Substitutions in a nanobody designed against dephospho-CoA kinase

The target is dephospho-CoA kinase from Alphaproteobacteria.

Target sequence: MTFKLGLTGSIGMGKSTTAQLFVELGCALWDADAAVHRLYVEGGAAVAPIGAIYPTVIHKNSVSRDALRDLIQNDPSVLRRIEKIVHPLVGADRTEFLDQTKSDITVLDIPLLFETGADSDMDAVACVRTTAEEQERRVLARGKMTAKQFQQIRHKQMPNAEKCARADFVIETDTLEHARAQVQTITEQIRRAIADA

Starting nanobody, numbered sequentially along the chain like the target: QVQLVESGGGVVQAGGSLRLSCAASGSLSNINVMAWYRQAPGNVRRLVAAIKVSDGVANYEDSVRGRFTISRDNAENTVSLQMNSLKPEDTAIYYCNVLQRPPGSRKSYDSWGQGTQVTVSS

Structure prediction before any mutation:
Amino acid sequence: MTFKLGLTGSIGMGKSTTAQLFVELGCALWDADAAVHRLYVEGGAAVAPIGAIYPTVIHKNSVSRDALRDLIQNDPSVLRRIEKIVHPLVGADRTEFLDQTKSDITVLDIPLLFETGADSDMDAVACVRTTAEEQERRVLARGKMTAKQFQQIRHKQMPNAEKCARADFVIETDTLEHARAQVQTITEQIRRAIADA
Amino acid sequence: QVQLVESGGGVVQAGGSLRLSCAASGSLSNINVMAWYRQAPGNVRRLVAAIKVSDGVANYEDSVRGRFTISRDNAENTVSLQMNSLKPEDTAIYYCNVLQRPPGSRKSYDSWGQGTQVTVSS
């Protein structure tokens, strides 16, 4: 059994970079978005059940995300039906990934980890953080949203300080070198705990 | 079954200070986090400050950073919030919170105090 390390942090706090630092130390990474991709490609477990209800979204034996988006725009109830199909398949993908991995530690990047209660399925949780000023700088530098849009997102989600308070580990992402050292320390601590069990 | 009793609230002029205290009693095993939240009229309850029992690391909401200090007393059954440079927007009911997580379980339990009013007059 692999140790399940949940990784969380608000937009702009350095979660993706930190996930890769864990991978560099031999941890596996399970990403919910990557799981959906596997479910939608040819041979993926979502293709047959979605195609049974919405055959027009199946292109080249795969779920077309563009076709599905268009269908949802025309009938918003489609999203709920798709989620009912996909949610259990994502869970099965996660279970199989965890069963198949050779890594002693698996990092799980699950959207809204605390907000959905998915943290209860983890062996530990790590939360990334930086200053509010650096967070805003990083988010706005991407050019994907305005400062007003960013503040609206922050108000709707659990504040990052609260995520950090609930997590077992906090990782400062102020510099890559500092983040790497913390990831190394956490990984060594987890590996000692595994060896002592 | 943690019981939490807050004290130290009151009315203070802007720029003033208050110290909140919270005494925890009952089933005190496996406390992971002690925290203060606040709720202003018409708003949701929001984290003000939290302190981890294991390593003493504190986390603060951005609007209070540098003005408020969370600490645990020597007995470790009391959490305090030193509030300096108070502003009218700090006016709220302040709630003590304890988070417990038993060993071998990711299930966590929040316990809440009844709240203490802090009013900052301009």
């Amino acid at each position: 059994m692999t140790f399940k390390l949940g990784l969380t942090g608000s937009i702009g706090m350095g979660k993706s970079t930190t996930a890769q630092l864990f991978v560099e130390l031999g941890c596996a990474l399970w990403d919910a978005d990557a799981a959906v991709h596997r479910l939608y490609v040819e041979g993926g477990a979502a293709v047959a059940p979605i195609g049974a209800i919405y055959p027009t979204v199946i292109h080249k034996n795969s779920v077309s995300r563009d076709a599905l988006r268009d269908l949802i725009q025309n009938d918003p109830s489609v999203l709920r039906r798709i989620e009912k199909i996909v949610h259990p398949l994502v869970g099965a993908d996660r279970t199989e990934f965890l069963d198949q991995t050779k890594s002693d530690i698996t990092v799980l990047d699950i959207p809204l980890l605390f907000e959905t209660g998915a943290d209860s399925d983890m062996d530990a949780v790590a939360c990334v953080r930086t200053t509010a000023e650096e967070q805003e700088r990083r988010v706005l530098a991407r050019g994907k949203m305005t400062a007003k849009q960013f503040q609206q997102i922050r108000h709707k989600q659990m504040p990052n300080a609260e995520k950090c308070a609930r997590a077992d580990f906090v990782i400062e992402t102020d510099t890559l070198e500092h983040a790497r050292a913390q990831v190394q320390t956490i990984t060594e601590q987890i590996r000692r705990a595994i060896a002592d069990a | 079954q943690v019981q939490l009793v807050e004290s130290g609230g009151g009315v203070v002029q802007a720029g003033g200070s208050l110290r909140l205290s919270c005494a925890a009693s009952g089933s005190l095993s496996n406390i992971n986090v002690m925290a203060w939240y606040r709720q202003a009229p018409g708003n949701v309850r929001r984290l003000v400050a939290a302190i981890k029992v294991s390593d003493g690391v504190a986390n603060y909401e951005d609007s209070v950073r540098g003005r408020f200090t969370i600490s645990r007393d020597n007995a470790e059954n009391t959490v305090s919030l030193q509030m300096n440079s108070l502003k009218p927007e700090d006016t709220a009911i302040y709630y003590c919170n304890v988070l417990q997580r038993p060993p071998g379980s990711r299930k966590s339990y929040d316990s809440w105090g009844q709240g203490t009013q802090v009013t900052v007059s301009s």

All structures and binding effects described here are computed predictions, not measurements.

The first design changes binder Arg106 to Thr, and is predicted to bind far less strongly than the starting nanobody. In CDR3, Arg106 lies against target Ser120, Met122 and Asp123 and forms a salt bridge with Asp168. Threonine is short and uncharged, so it probably can neither span this surface nor pair with the aspartate. The variant has no reliable modelled binding position, and the starting nanobody remains the working design.

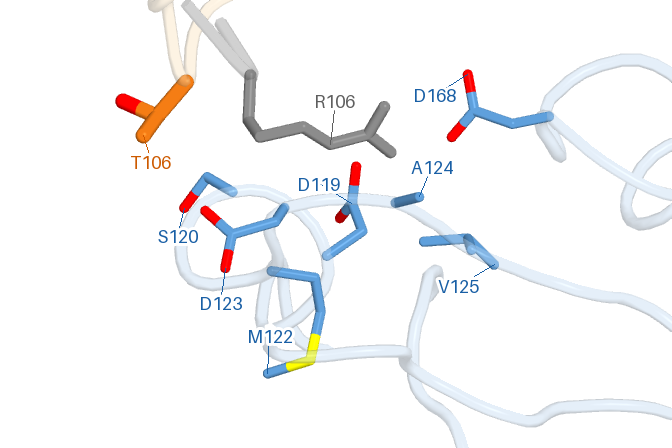
Arg106 to Thr near target Met122, Asp123 and Asp168, with the old side chain in gray, the new one in orange and target residues in blue. In every panel, a dashed line is a polar contact in that particular model; the text goes by what most predictions agree on, which may be fewer bonds.

The next design combines Val33 to Ile in CDR1 with Ala58 to Thr in CDR2. Predicted affinity is about the same. Val33 only grazes target Ala165, whereas the longer isoleucine rests against Arg166. Position 58, previously without a steady contact, makes a backbone hydrogen bond to target Arg129. Binder Arg46, Ala50 and Lys52 also pick up packing, but the added contacts bring no clear benefit, and neither substitution is kept.

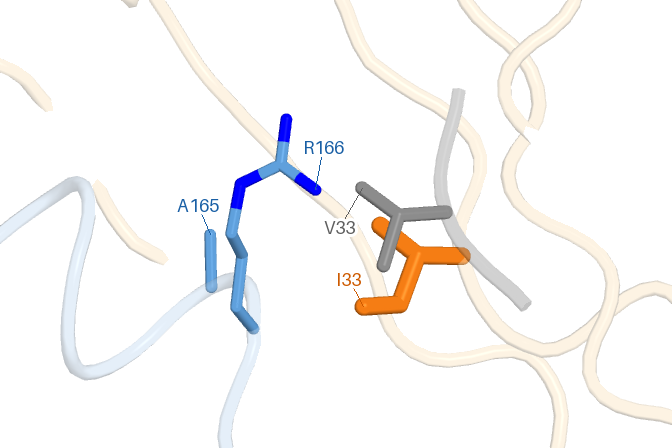
Val33 to Ile, with target Ala165 and Arg166.

When Lys52 to Ala is introduced into the working design, predicted binding is greatly weakened. This CDR2 lysine hydrogen bonds to the backbone of target Cys164, Ala165 and Ala167, where a helix ends. Helix ends of this kind expose carbonyl oxygens that suit a positively charged amino group. Alanine offers them nothing, which may explain why the variant finds no dependable pose. Lys52 stays.

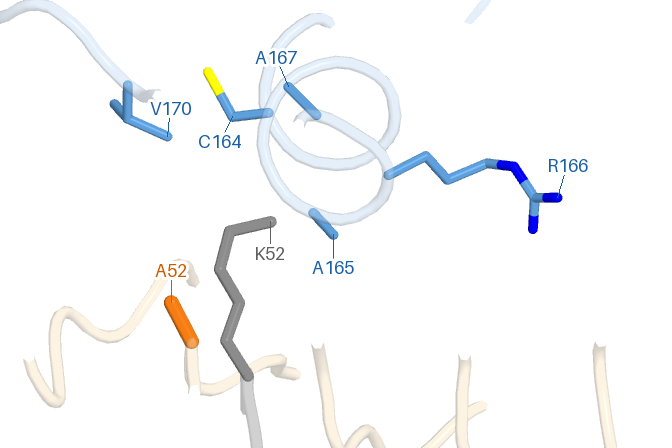
Lys52 to Ala, with target Cys164, Ala165 and Ala167.

If Val33 to Ile, Asn59 to Ser and Arg101 to Gly are applied together, binding is expected to fall sharply. Asn59 in CDR2 hydrogen bonds to target Arg129, while Arg101 in CDR3 bonds to the backbone of Arg166 and pairs with Asp168. The complex is no longer modelled with confidence. Ile33 was tolerated earlier, so shortening the two polar side chains is the likelier cause, though their shares cannot be separated. All three are discarded.

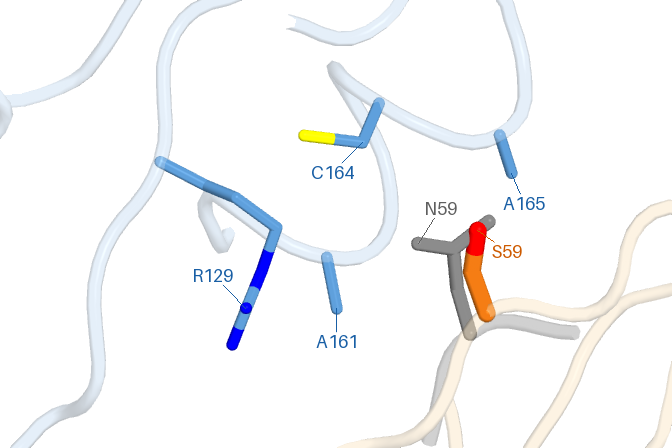
Asn59 to Ser, with target Arg129, Ala161, Cys164 and Ala165.

After Lys52 to Ser, predicted binding is much reduced. Serine can donate a hydrogen bond, but it lacks the length and charge with which lysine engages the target backbone at Cys164, Ala165 and Ala167. As with alanine, no convincing pose emerges, suggesting that polarity alone is insufficient here. The working design is unchanged.

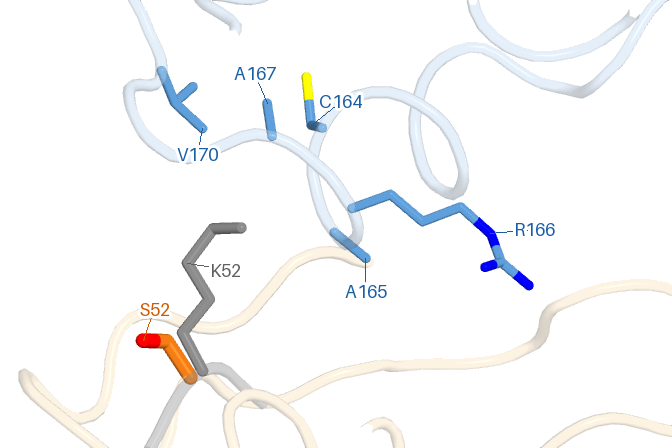
Lys52 to Ser, with target Cys164, Ala165 and Ala167.

The design with Leu99 to Glu and Arg106 to Tyr, both in CDR3, is predicted to bind far worse and is dropped. Leu99 only brushes target Arg166, and a glutamate might in principle pair with that residue, but the variant cannot be placed reliably. Tyrosine removes the charge that pairs with target Asp168, a plausible cause of the loss, although Glu99 may contribute.

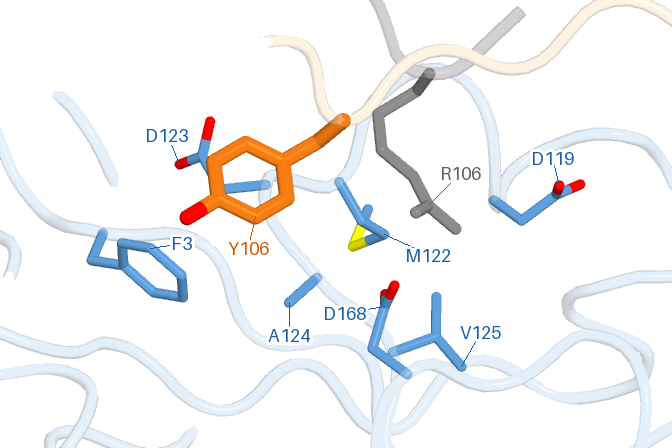
Arg106 to Tyr, with target Phe3, Asp119, Asp123 and Asp168.

With Arg106 to Phe and Asp110 to Asn, the nanobody is computed to bind far less strongly than the working design. These CDR3 residues form salt bridges of opposite polarity, Arg106 with target Asp168 and Asp110 with target Arg166. Both replacements are neutral, and the binding position becomes uncertain. Lost charge pairing is a reasonable inference, but the effect of Asn110 alone is unknown. Neither is retained.

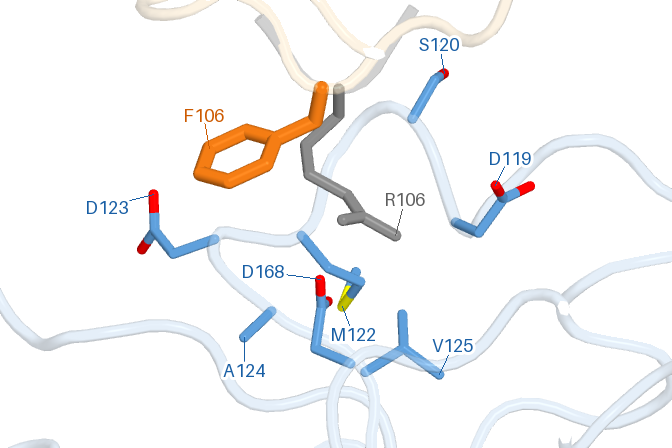
Arg106 to Phe, with the variant laid onto the earlier design's pose near target Met122, Asp123 and Asp168.

Another design carries Arg101 to Glu, Arg106 to Leu and Asp110 to Asn. Predicted affinity worsens greatly. Both binder arginines that pair with target Asp168 are gone, one replaced by an acid that could repel it, and the partner of target Arg166 is neutralized. With so much charge complementarity removed, the lack of a credible pose is unsurprising. The set is rejected.

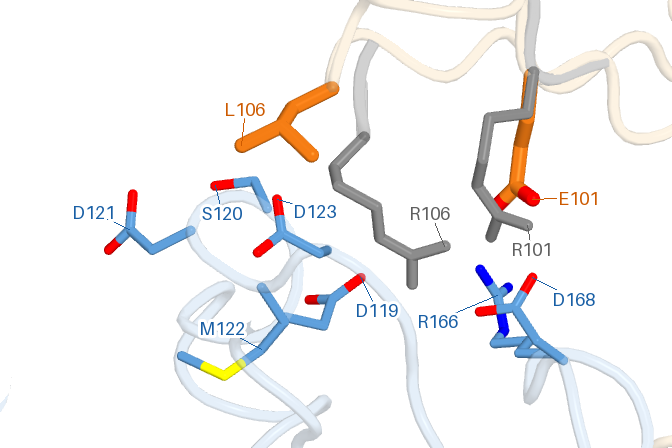
Arg106 to Leu and Arg101 to Glu, with the variant laid onto the earlier design's pose near target Asp119, Arg166 and Asp168.

When Asn59 to Gly and Asp110 to Pro are introduced, modelled binding is severely weakened. The side chains that bond to target Arg129 and Arg166 are both removed, and no trustworthy complex results. Glycine loosens a backbone and proline constrains it, so altered loop shape could matter as much as the missing bonds. The starting nanobody is still the working design.

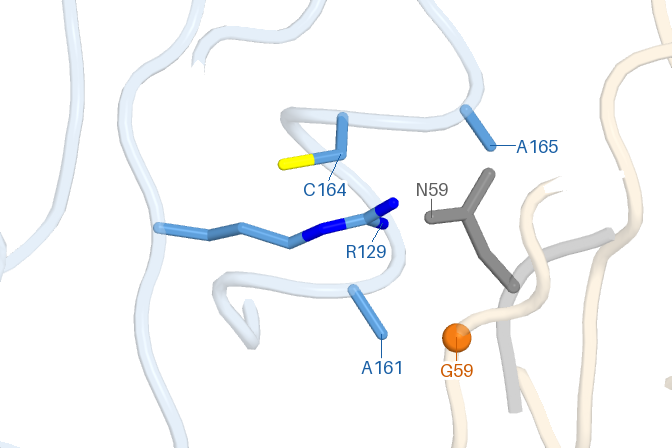
Asn59 to Gly, with target Arg129, Ala161, Cys164 and Ala165.

If Val33 to Ser is applied alone, binding is expected to rise. Serine, like valine, makes only glancing contact with target Ala165, and the differences appear elsewhere. Binder Leu47 and Ala50 now pack against Ala165 and Leu99 against Arg166, while Arg106 loses its salt bridge to Asp168. A smaller side chain may let its neighbors settle closer to the target helix, though the contacts do not establish this. Ser33 enters the working design.

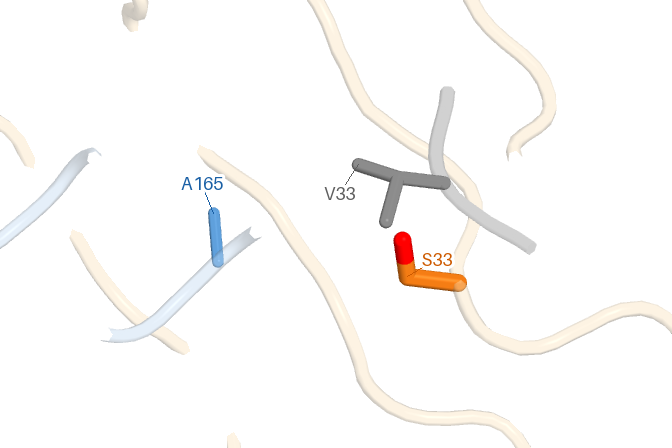
Val33 to Ser, with target Ala165.

After Asn32 to Phe in CDR1 and Ala58 to Leu in CDR2, predicted binding improves again. Position 32 trades a hydrogen bond to target Asp168 for packing on Arg166, whose long side chain offers a good surface for an aromatic ring. Position 58 bonds to target Arg129 through its backbone both before and after. Binder Asn59, Asp62 and Arg106 gain packing on Ala165, Ala132 and Met122, respectively, while Leu47, Ala50 and Lys52 lose contacts with Ala165. Neither substitution can be credited separately, and both are carried forward.

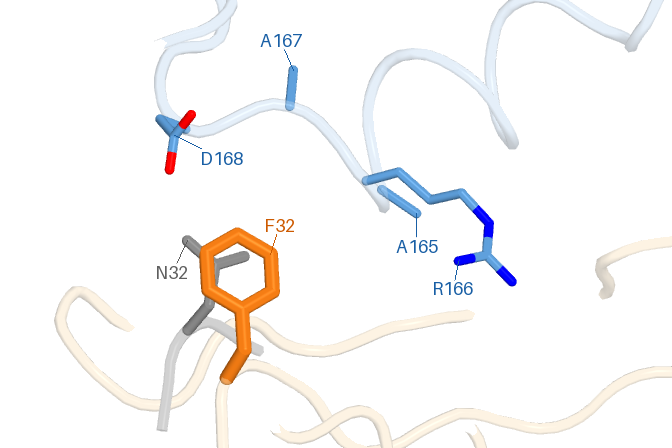
Asn32 to Phe, with target Arg166 and Asp168.

The design with Asn59 to Ile, Leu99 to Arg and Arg101 to Gln is predicted to bind better and becomes the working design. Ile59 gives up the hydrogen bond to target Arg129 but adds Ala161 to its packing on Cys164 and Ala165, a small nonpolar patch suited to an aliphatic side chain. The other changes look unfavorable: Arg99 sits near the like charge of target Arg166, and Gln101 loses the bonds to Arg166 and Asp168. Meanwhile, framework Tyr37 gains a hydrogen bond to target Glu162, and Lys52 recovers its bond to Ala165. Better packing may outweigh the costs, but the contacts leave the source of the gain unresolved.

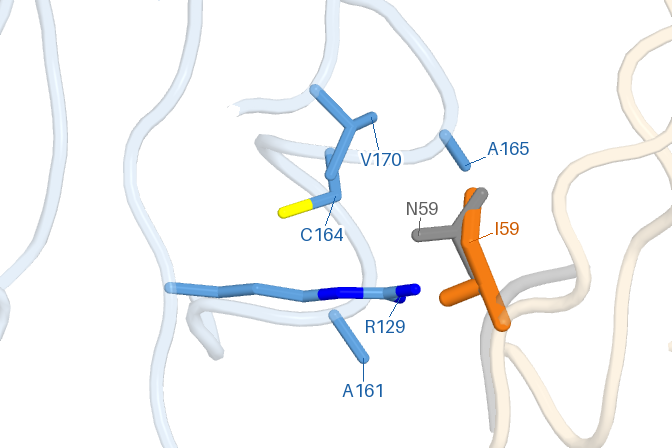
Asn59 to Ile, with target Arg129, Ala161, Cys164 and Ala165.

Arg106 to Tyr is then assessed on its own, and the variant is predicted to bind less strongly than the working design. Here Arg106 forms salt bridges with target Asp119 and Asp168, bonds to the backbone of Asp119 and Arg166, and lies along Met122 through Val125. Tyrosine packs on Phe3, Asp123, Ala124 and Asp168 but makes none of those polar bonds, and binder Phe32 and Tyr37 also lose contacts. Bulk apparently cannot replace charge at this acidic site, so Arg106 stays.

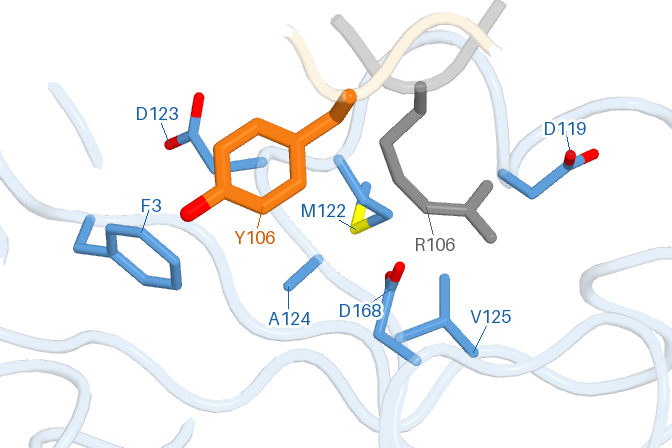
Arg106 to Tyr, with target Phe3, Asp119, Asp123, Ala124 and Asp168.

The next substitution is Gln101 to Lys. Predicted affinity is essentially maintained. Glutamine scarcely reaches target Asp168, whereas lysine forms a salt bridge with it, and binder Arg65 gains another with target Glu133. However, Arg106 loses its bonds to Asp119 and its packing on Ala124. The gains and losses may cancel, and Gln101 is retained.

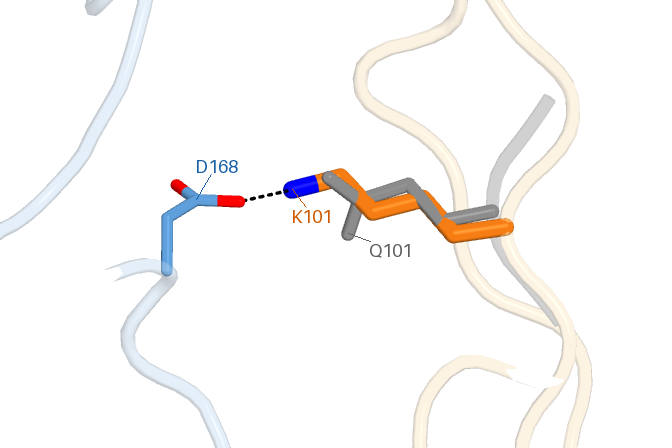
Gln101 to Lys, with target Asp168.

When Ala50 to Met, Ile59 to Leu and Arg99 to Pro are introduced together, predicted binding is greatly weakened. Ala50 in CDR2 sits at the edge of contact with target Ala165, where methionine could crowd the interface. Leucine changes the shape presented to Ala161, Cys164 and Ala165, and proline could distort CDR3. Without a well-defined pose these possibilities cannot be distinguished, and none of the three is kept.

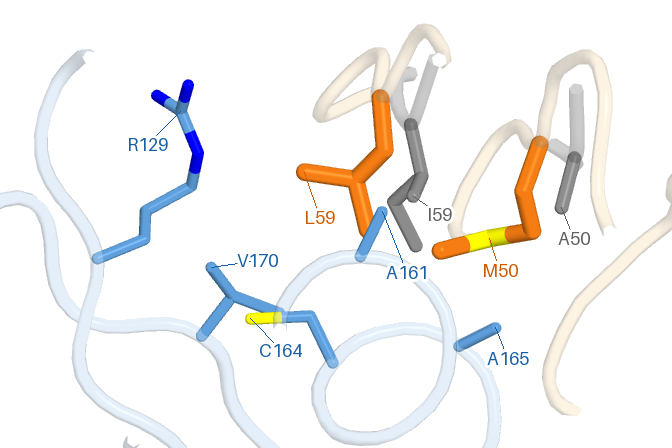
Ile59 to Leu and Ala50 to Met, with target Ala161, Cys164 and Ala165.

If Phe32 to Ile and Lys52 to Gly are applied, binding is expected to drop steeply. Phe32 packs on target Arg166 and Asp168, and Lys52 holds the backbone at the helix end, but neither replacement makes a steady contact. The bonds from binder Tyr37 to Glu162 and from Arg106 to Asp119 also disappear. The result agrees with the earlier Lys52 substitutions, although Ile32 may add to the loss. The working design stands.

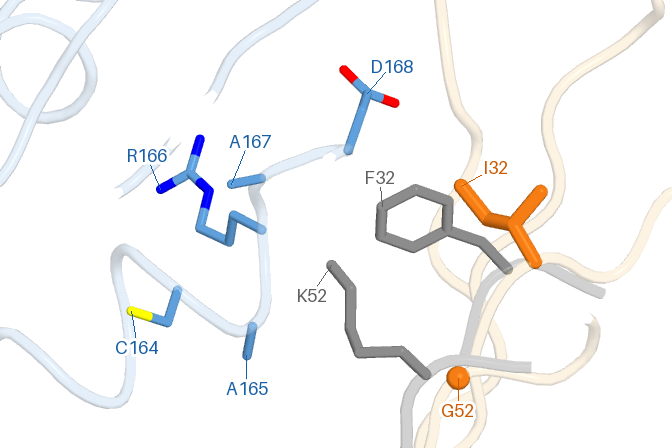
Lys52 to Gly and Phe32 to Ile, with target residues Cys164 through Asp168.

After Phe32 to Trp, predicted binding is reduced. The larger ring still meets target Asp168 but no longer packs on Arg166. Binder Lys52 loses its bond to Cys164, and Arg106 loses its bonds to Asp119, suggesting that the extra bulk shifts both of these anchors. Phe32 is retained.

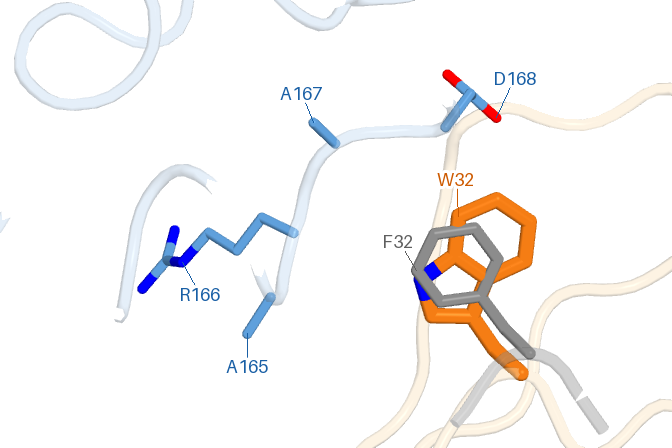
Phe32 to Trp, with target Arg166 and Asp168.

The Ile59 to Val design shows no clear gain or loss in predicted binding. Valine, one carbon smaller, keeps the packing on target Ala161 and Cys164 but loses Ala165, while binder Lys52 gains contact with Val170. The patch seems to accept either branched side chain, and Ile59 remains.

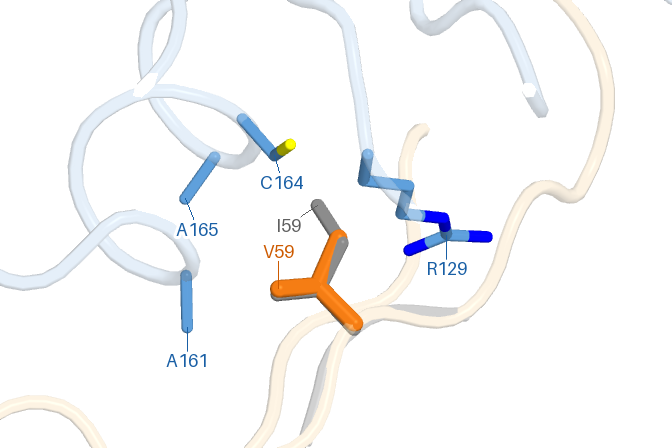
Ile59 to Val, with target Ala161, Cys164 and Ala165.

The best design overall carries Asn32 to Phe, Val33 to Ser, Ala58 to Leu, Asn59 to Ile, Leu99 to Arg and Arg101 to Gln. It is predicted to bind far better than the starting nanobody, with a confidently modelled interface.

Final sequence: QVQLVESGGGVVQAGGSLRLSCAASGSLSNIFSMAWYRQAPGNVRRLVAAIKVSDGVLIYEDSVRGRFTISRDNAENTVSLQMNSLKPEDTAIYYCNVRQQPPGSRKSYDSWGQGTQVTVSS

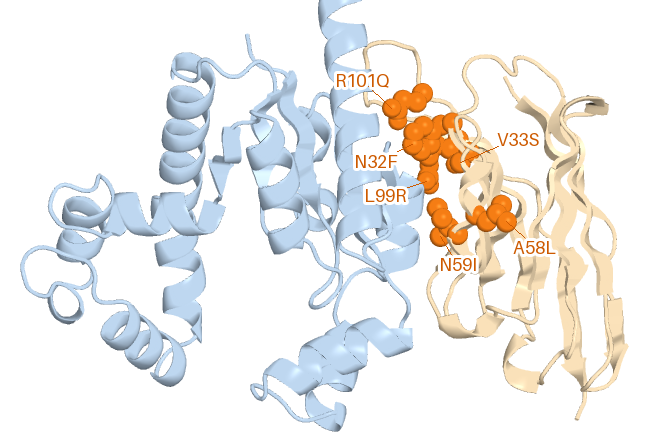
The whole final complex, with the target in pale blue, the binder in pale orange and side chains that differ from the start as orange spheres.

For this target, the predictions favor a binder with two long, positively charged anchors. Lys52 engages the target backbone at Cys164, Ala165 and Ala167, and Arg106 pairs with target Asp119 and Asp168 while lying along Met122 through Val125. Around them, the favored binder has phenylalanine at 32 against Arg166 and Asp168, a small serine at 33, and isoleucine or valine at 59 on the patch around Ala161 and Cys164. Framework Tyr37, Leu47 and Asp62, never varied, contact target Glu162, Ala161 and Arg154, respectively. Position 58 contributes through its backbone, position 101 accepts glutamine or lysine, and Arg99 is tolerated with no demonstrated benefit of its own.

The predictions argue against shortening or neutralizing either anchor and against enlarging position 32 to tryptophan. Methionine at 50 and proline in CDR3 merit caution, though they appear only in combinations. An added contact or salt bridge is not enough to improve predicted binding, particularly when it comes at the expense of the bonds made by Lys52 or Arg106.